The target is a DUF4911 domain-containing protein from Desulfofustis, possibly a single domain of it, and the binder is an antibody Fv.

Target sequence: MTVFQEKRLTETFFRIEPRQFHLVKFILEGYDNLAVLSSLSSTSGLIRLRCAEESLPDLIGLLTALAPTIKRNRLV

Starting Fv: VH: EVQLVESGGGLVQPGGSLRLSCAASGFTLSSYYMHWVRQAPGKGLEWVAYINTRVGRTSYADSVKGRFTISADTSKNTAYLQMNSLRAEDTAVYYCARGERAYNIIIILAYWGQGTLVTVSS VL: DIQMTQSPSSLSASVGDRVTITCRASQSILNLLAWYQQKPGKAPKLLIYSASTLQSGVPSRFSGSGSGTDFTLTISSLQPEDFATYYCQQLLGKTGTFGQGTKVEIK

Predicted complex (target, then binder):
Amino acid sequence: MTVFQEKRLTETFFRIEPRQFHLVKFILEGYDNLAVLSSLSSTSGLIRLRCAEESLPDLIGLLTALAPTIKRNRLV
Amino acid sequence: EVQLVESGGGLVQPGGSLRLSCAASGFTLSSYYMHWVRQAPGKGLEWVAYINTRVGRTSYADSVKGRFTISADTSKNTAYLQMNSLRAEDTAVYYCARGERAYNIIIILAYWGQGTLVTVSS
Amino acid sequence: DIQMTQSPSSLSASVGDRVTITCRASQSILNLLAWYQQKPGKAPKLLIYSASTLQSGVPSRFSGSGSGTDFTLTISSLQPEDFATYYCQQLLGKTGTFGQGTKVEIK
Repeated sequence: MTVFQEKRLTETFFRIEPRQFHLVKFILEGYDNLAVLSSLSSTSGLIRLRCAEESLPDLIGLLTALAPTIKRNRLV
Repeated sequence: EVQLVESGGGLVQPGGSLRLSCAASGFTLSSYYMHWVRQAPGKGLEWVAYINTRVGRTSYADSVKGRFTISADTSKNTAYLQMNSLRAEDTAVYYCARGERAYNIIIILAYWGQGTLVTVSS
Repeated sequence: DIQMTQSPSSLSASVGDRVTITCRASQSILNLLAWYQQKPGKAPKLLIYSASTLQSGVPSRFSGSGSGTDFTLTISSLQPEDFATYYCQQLLGKTGTFGQGTKVEIK
């Protein structure tokens, strides 16, 4: 007998430019059920992202596309 | 050669249902995001839904959420749009489009089908 | 939600003219914007993605620029086959956010 379980969540931690938190939050909210964002420190820019394990590649792909803008101490 | 062929459009009464099909060839459906985009007569483009065919994750425009369901059958290399509780404002040409590989969530729609017309009228 | 506003809604131009179409996002979308061309009765055709990257097979007279909220599509020398409707699309999220379109007509 196969028993369905709830999707397992994974946690990933990132350090972003603190003033970019609202941009990251805004962008993630445009993707239904991709990830849940939490700010762990508004001063250091430490954030936590929870997502289903199978969605982690999508999340990493998105963050990679955003990195030039959201990375801490990034110069353009 | 990448090809997408939509079918299943037609005339339906308000409150009715239709299922659209998007038969894909030249690529493996399970490797890509698949999208539906619609265009009402004389109007602009409106994105409707996508599916990540690798994991089954879906997203819908607010105008169709709860009424439309996107799905894919990888064994038939075909995506579907089940449309329920149809309204007059759902009248449009419906296009399927191939997005990026299923690891790339950014919406870039380089390949489109020819479209299928759905008319919702009494 | 991000709103995408194109201007103008239509324009008349002659072959050889330089044509500029603008697209404005209600919030920053970085460089994540695409431009499409559509002729009557046909599916849209991708011209440009990531604001300025030309899709393979698209003539070099098409170019895109901008980032943040303001973006421009330019046709450096309009050709007879360029009379069409042009749409921008923001490339993030679920919103299906196309601009309302710009129709380019022969003068």

The site comprises helical residues from Leu23 to Gly30, a loop from Tyr31 to Leu34, and a further helical surface from Glu54 to Thr69. Numbering is sequential along each chain rather than by an antibody scheme. Binder residues are marked heavy or light, and all others are the target's. Every structure and binding effect here is computed, and none is measured. Each mutant is built on and compared with the baseline, the best design so far.

Heavy Y50L/light K94R is probably a worse binder than the start, by prediction. Heavy Tyr50, in CDR-H2, only grazes Tyr31. Light Lys94, in CDR-L3, forms a backbone hydrogen bond with Gly30 and a salt bridge with Asp32. Arginine keeps the charge in a bulkier group, but the mutant has no reliable pose, so neither change can be singled out.

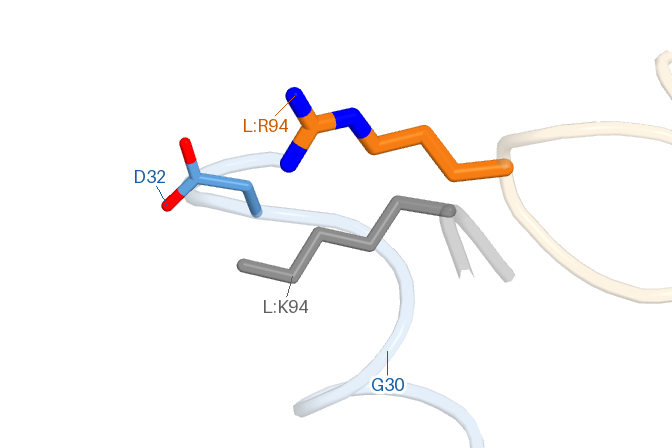
Light K94R beside target Gly30 and Asp32, with the old side chain gray, the new one orange and target residues blue. Throughout, dashed lines are the polar contacts of just the one model drawn; the description keeps to bonds found in a majority of the models.

It seems from the model that the heavy R57S/Y103F plus light L92G mutant binds less strongly than the baseline. Heavy Arg57 forms a salt bridge with Asp58, heavy Tyr103 rests on Pro57, and light Leu92 lies against Ile27. The changes remove a charge, a hydroxyl and a hydrophobic side chain, respectively. Any could matter, and the new pose is too uncertain to show which.

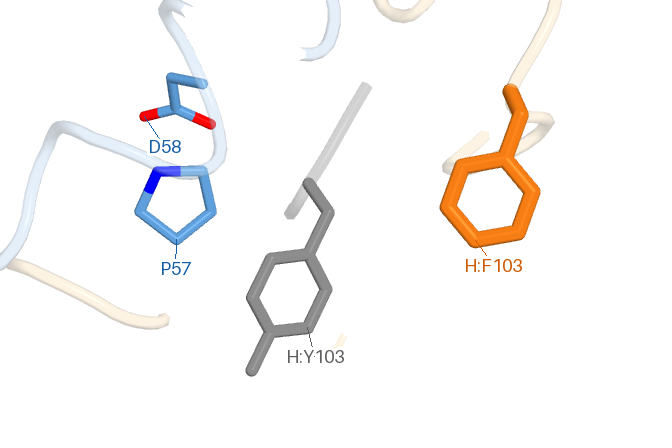
Heavy Y103F near target Pro57 and Asp58, with the mutant overlaid on the baseline pose.

The computed verdict on heavy I105R/light K94R is greatly reduced binding. Heavy Ile105, in CDR-H3, sits against Tyr31, Leu34 and Leu62, a largely nonpolar patch where a charge would be costly to bury. That is a plausible cause, but no dependable pose emerges and the change at light Lys94 may contribute.

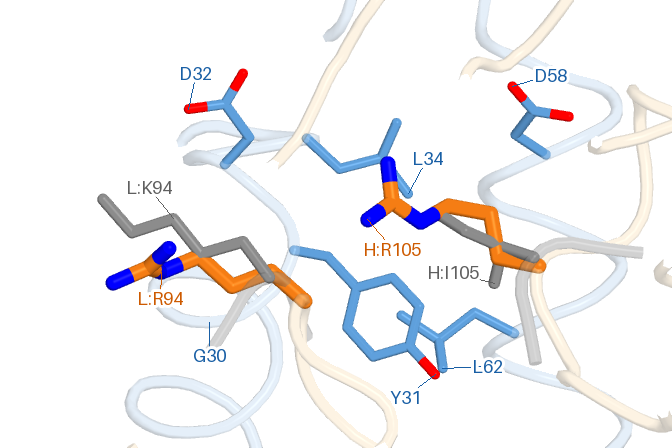
Heavy I105R and light K94R with target Gly30, Tyr31, Asp32, Leu34, Asp58 and Leu62.

Predicted binding strength for the light L91Q mutant is higher than for the baseline. Light Leu91, in CDR-L3, just brushes Tyr31, and the glutamine has no persistent target contact. Elsewhere, light Leu30 gains packing on Leu66, while heavy Arg54 loses its salt bridge with Asp58. These contacts do not clearly explain the gain, which may be indirect. The change is carried forward.

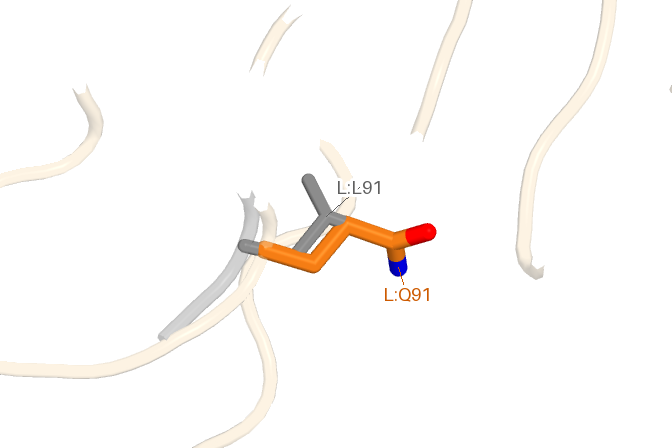
Light L91Q, with no target residue near enough to be drawn.

Heavy I106L/light L30A is predicted to be a much better binder. Heavy Ile106 packs against Ala65, whereas the leucine only skims Tyr31, Leu62 and Ala65. Light Leu30, in CDR-L1, contacts Leu23, Leu66 and Thr69, and the alanine retains only Thr69. Meanwhile, the backbones of heavy Asn104 and heavy Ile105 gain hydrogen bonds to Asp58. Less bulk may let CDR-H3 settle against that carboxylate, although this mutant does not separate the two changes. Both enter the baseline.

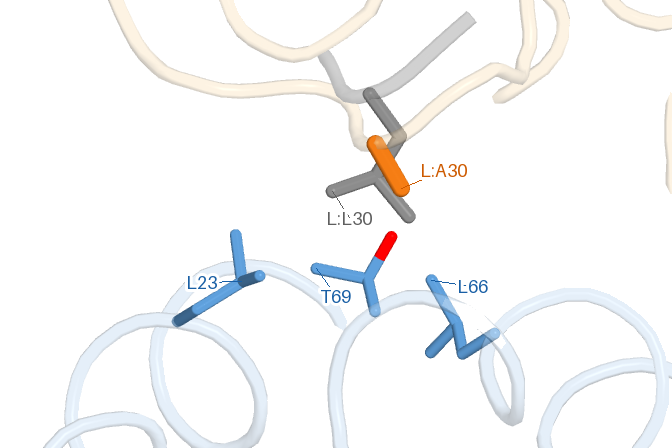
Light L30A with target Leu23, Leu66 and Thr69.

It seems that the heavy I105A/L106P plus light N31L mutant binds far less strongly than the baseline in the model. Alanine at heavy 105 still touches Tyr31 and Asp58, but the backbone hydrogen bond to Asp58 is gone. Proline at heavy 106 packs on Gly61 and Ala65, and light 31 goes from a faint contact with Ala65 to packing on Pro68. The added contacts apparently cannot offset a smaller side chain and a more constrained backbone in CDR-H3.

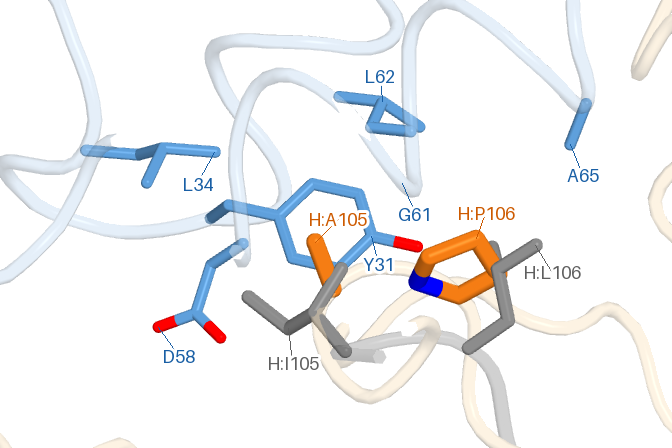
Heavy I105A/L106P with target Tyr31, Leu34, Asp58, Gly61, Leu62 and Ala65.

The verdict on light A30L is sharply reduced binding, as computed. The restored leucine reaches Leu66 as well as Thr69, but heavy Tyr33 stops packing on Asp58, and heavy Arg54 and heavy Val55 lose their contacts with Glu54. This reversion isolates light 30 and supports a real contribution from the alanine. The larger residue may shift the whole Fv, adding local packing at the expense of the heavy chain.

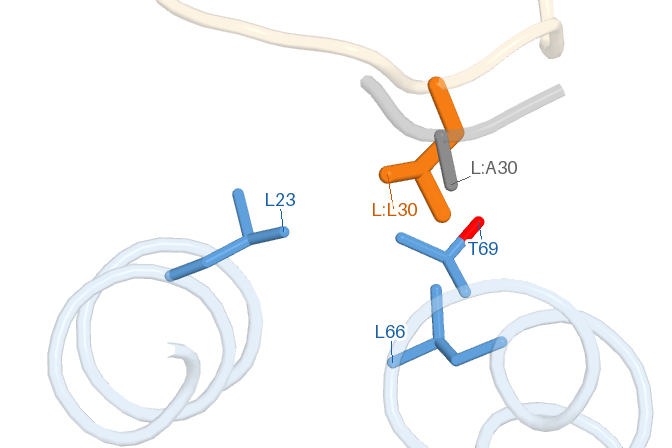
Light A30L with target Leu23, Leu66 and Thr69.

Modelled binding strength for the heavy Y33K mutant is far lower than for the baseline. Heavy Tyr33, in CDR-H1, both packs against Asp58 and hydrogen bonds to it. Lysine offers a complementary charge but makes no stable contact. Heavy Arg54 regains its salt bridge, yet heavy Asn52, heavy Asn104 and heavy Ile105 all lose hydrogen bonds to Asp58. The rigid phenol may organize this network in a way that a flexible amine cannot.

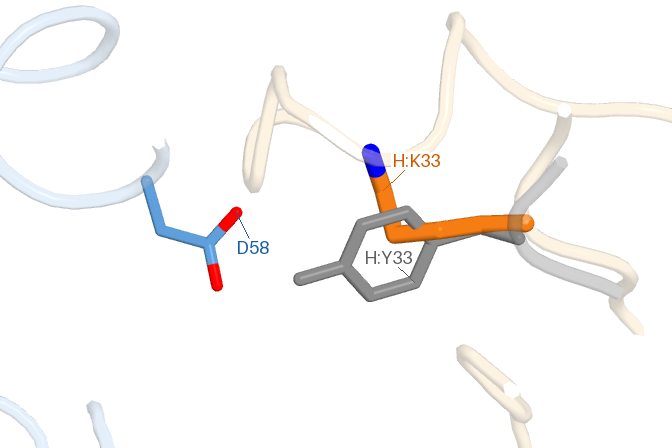
Heavy Y33K beside target Asp58.

Heavy Y103F plus light Q27T/L32I is probably a worse binder, according to the model. Heavy 103 keeps its contact with Pro57 and light 27 its contact with Phe26, while light 32 goes from grazing Ala65 and Leu66 to packing on them. Heavy Ile105 picks up Leu34, and heavy Arg57 loses a hydrogen bond to Ser55. With so much preserved, the contacts offer no clear reason for the decline.

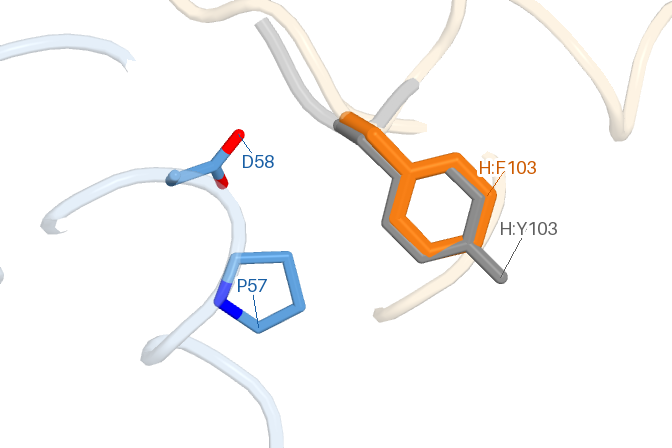
Heavy Y103F with target Pro57 and Asp58.

It seems, computationally, that the heavy Y103R/N104G plus light Q27H mutant binds more strongly than the baseline. Arginine at heavy 103 still lies on Pro57, glycine at heavy 104 keeps the backbone hydrogen bond to Asp58, and histidine at light 27 still meets Phe26. Heavy Ile105 gains packing on Leu34. Glycine may ease the loop's fit, and positive charge may suit this acidic region, but no change is tested alone. All three are carried forward.

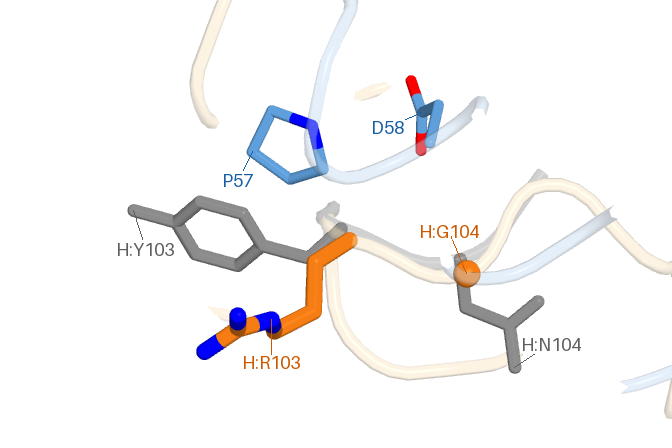
Heavy Y103R/N104G with target Pro57 and Asp58.

The predicted verdict on heavy Y33L is much weaker binding. Leucine cannot replace the tyrosine's hydrogen bond to Asp58 and holds no steady target contact. Heavy Arg57 and light Lys94 also lose hydrogen bonds to the backbones of Asp32 and Gly30, respectively. Hydrophobic bulk, like positive charge, appears insufficient here.

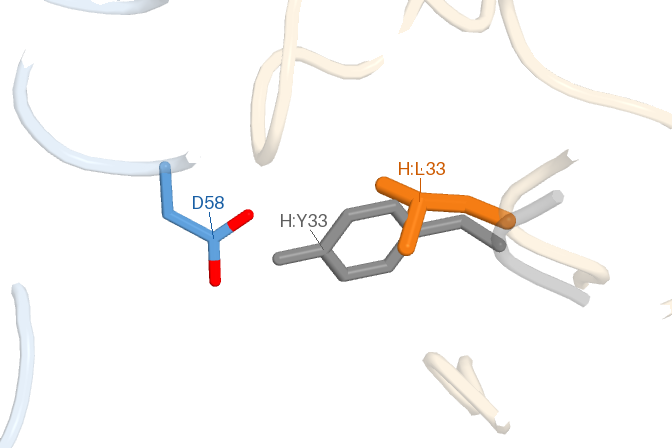
Heavy Y33L beside target Asp58.

Computed binding strength for the light S28T/A30L/L32D mutant is far below that of the baseline. Light Ser28 is in marginal contact with Leu23 and Phe26, light Ala30 rests on Thr69, and light Leu32 packs against Leu66. The mutant restores the leucine already disfavored at light 30 and puts a carboxylate where a nonpolar contact was. Both are plausible liabilities, but there is no trustworthy pose to confirm either.

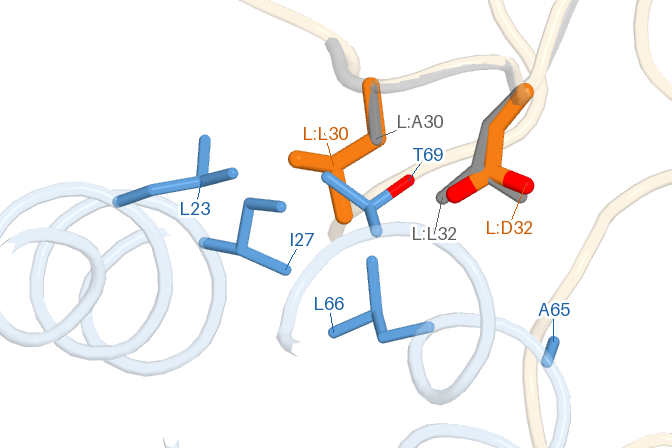
Light A30L/L32D overlaid on the baseline pose, with target Leu23, Ile27, Ala65, Leu66 and Thr69.

Heavy Y33G/light L32N is expected to be a much worse binder. Glycine gives up the tyrosine's contacts with Asp58, and the asparagine trades packing on Leu66 for a hydrogen bond to the Ala65 backbone. Heavy Leu106 and light Gly93 gain contacts, but heavy Gly104 parts from Asp58, heavy Ile105 from Leu34, and light Ala30 from Thr69. The missing tyrosine could suffice to explain this, leaving the asparagine's effect unknown.

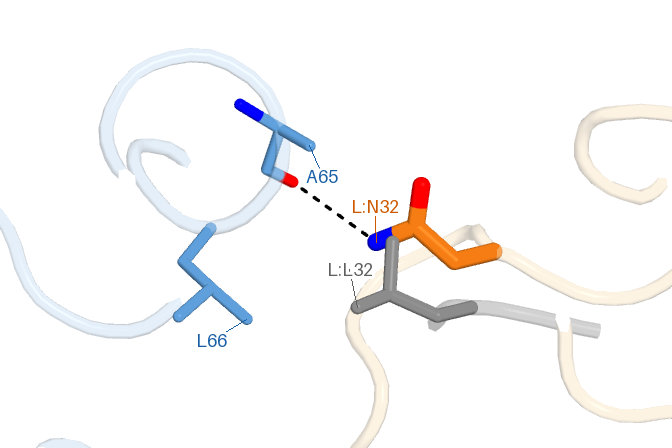
Light L32N with target Ala65 and Leu66.

It seems from the prediction that the heavy Y33E/R103H plus light S28N mutant binds much less strongly than the baseline. Glutamate replaces a hydrogen bond donor with a negative charge close to Asp58, which is likely repulsive. Histidine at heavy 103 leaves Pro57 and only grazes Gly61, while light Asn28 packs on Leu23. Heavy Arg54 forms a salt bridge with Asp58, but heavy Gly104 again loses its hydrogen bond there.

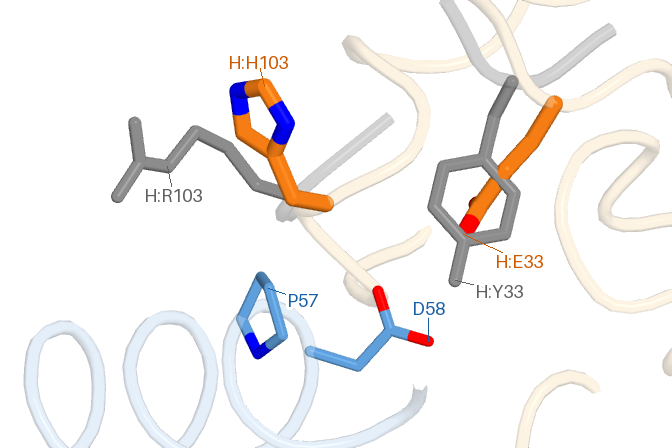
Heavy Y33E/R103H with target Pro57 and Asp58.

The modelled verdict on heavy Y33F/Y50Q plus light L32H is greatly reduced binding. Phenylalanine keeps the ring at heavy 33 but lacks the hydroxyl, and it makes no lasting target contact. Heavy 50 remains peripheral, and light 32 still packs on Leu66. In CDR-H3, heavy Arg103, heavy Gly104 and heavy Ile105 lose contacts with Pro57, Asp58 and Leu34, respectively. This points to the hydroxyl, though the accompanying changes prevent a firm assignment.

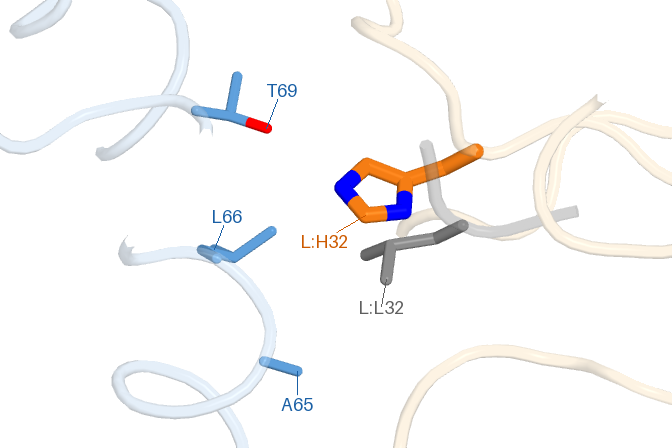
Light L32H with target Ala65, Leu66 and Thr69.

The best design carries heavy Y103R/N104G/I106L and light Q27H/L30A/L91Q. It is predicted to bind far better than the start, with a confidently modelled interface.

Final Fv: VH: EVQLVESGGGLVQPGGSLRLSCAASGFTLSSYYMHWVRQAPGKGLEWVAYINTRVGRTSYADSVKGRFTISADTSKNTAYLQMNSLRAEDTAVYYCARGERARGILIILAYWGQGTLVTVSS VL: DIQMTQSPSSLSASVGDRVTITCRASHSIANLLAWYQQKPGKAPKLLIYSASTLQSGVPSRFSGSGSGTDFTLTISSLQPEDFATYYCQQQLGKTGTFGQGTKVEIK

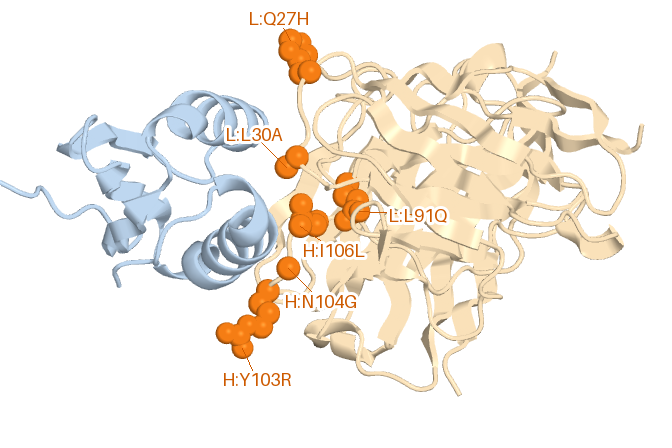
The final complex, with the target pale blue, the binder pale orange and the side chains that differ from the start as orange spheres.

The predictions favor a binder that surrounds Asp58 with well-placed hydrogen bond donors: heavy Tyr33, heavy Asn52 and the backbone at heavy 104. Tyrosine has the strongest support, since every mutant replacing it fares far worse. Beside this network, the models favor a branched hydrophobic residue at heavy 105 against Tyr31, Leu34 and Leu62. Light Leu92 covers Ile27 and Tyr31, light Leu32 covers Leu66, and light Lys94 pairs with Asp32, although these positions are never varied alone. Single changes support a small residue at light 30, facing Thr69, and glutamine over leucine at light 91. The predictions argue against added bulk at light 30 and, less conclusively, against charge on the nonpolar patches or an acid next to Asp58. Extra peripheral packing is not favored when it costs the heavy chain its hold around Asp58.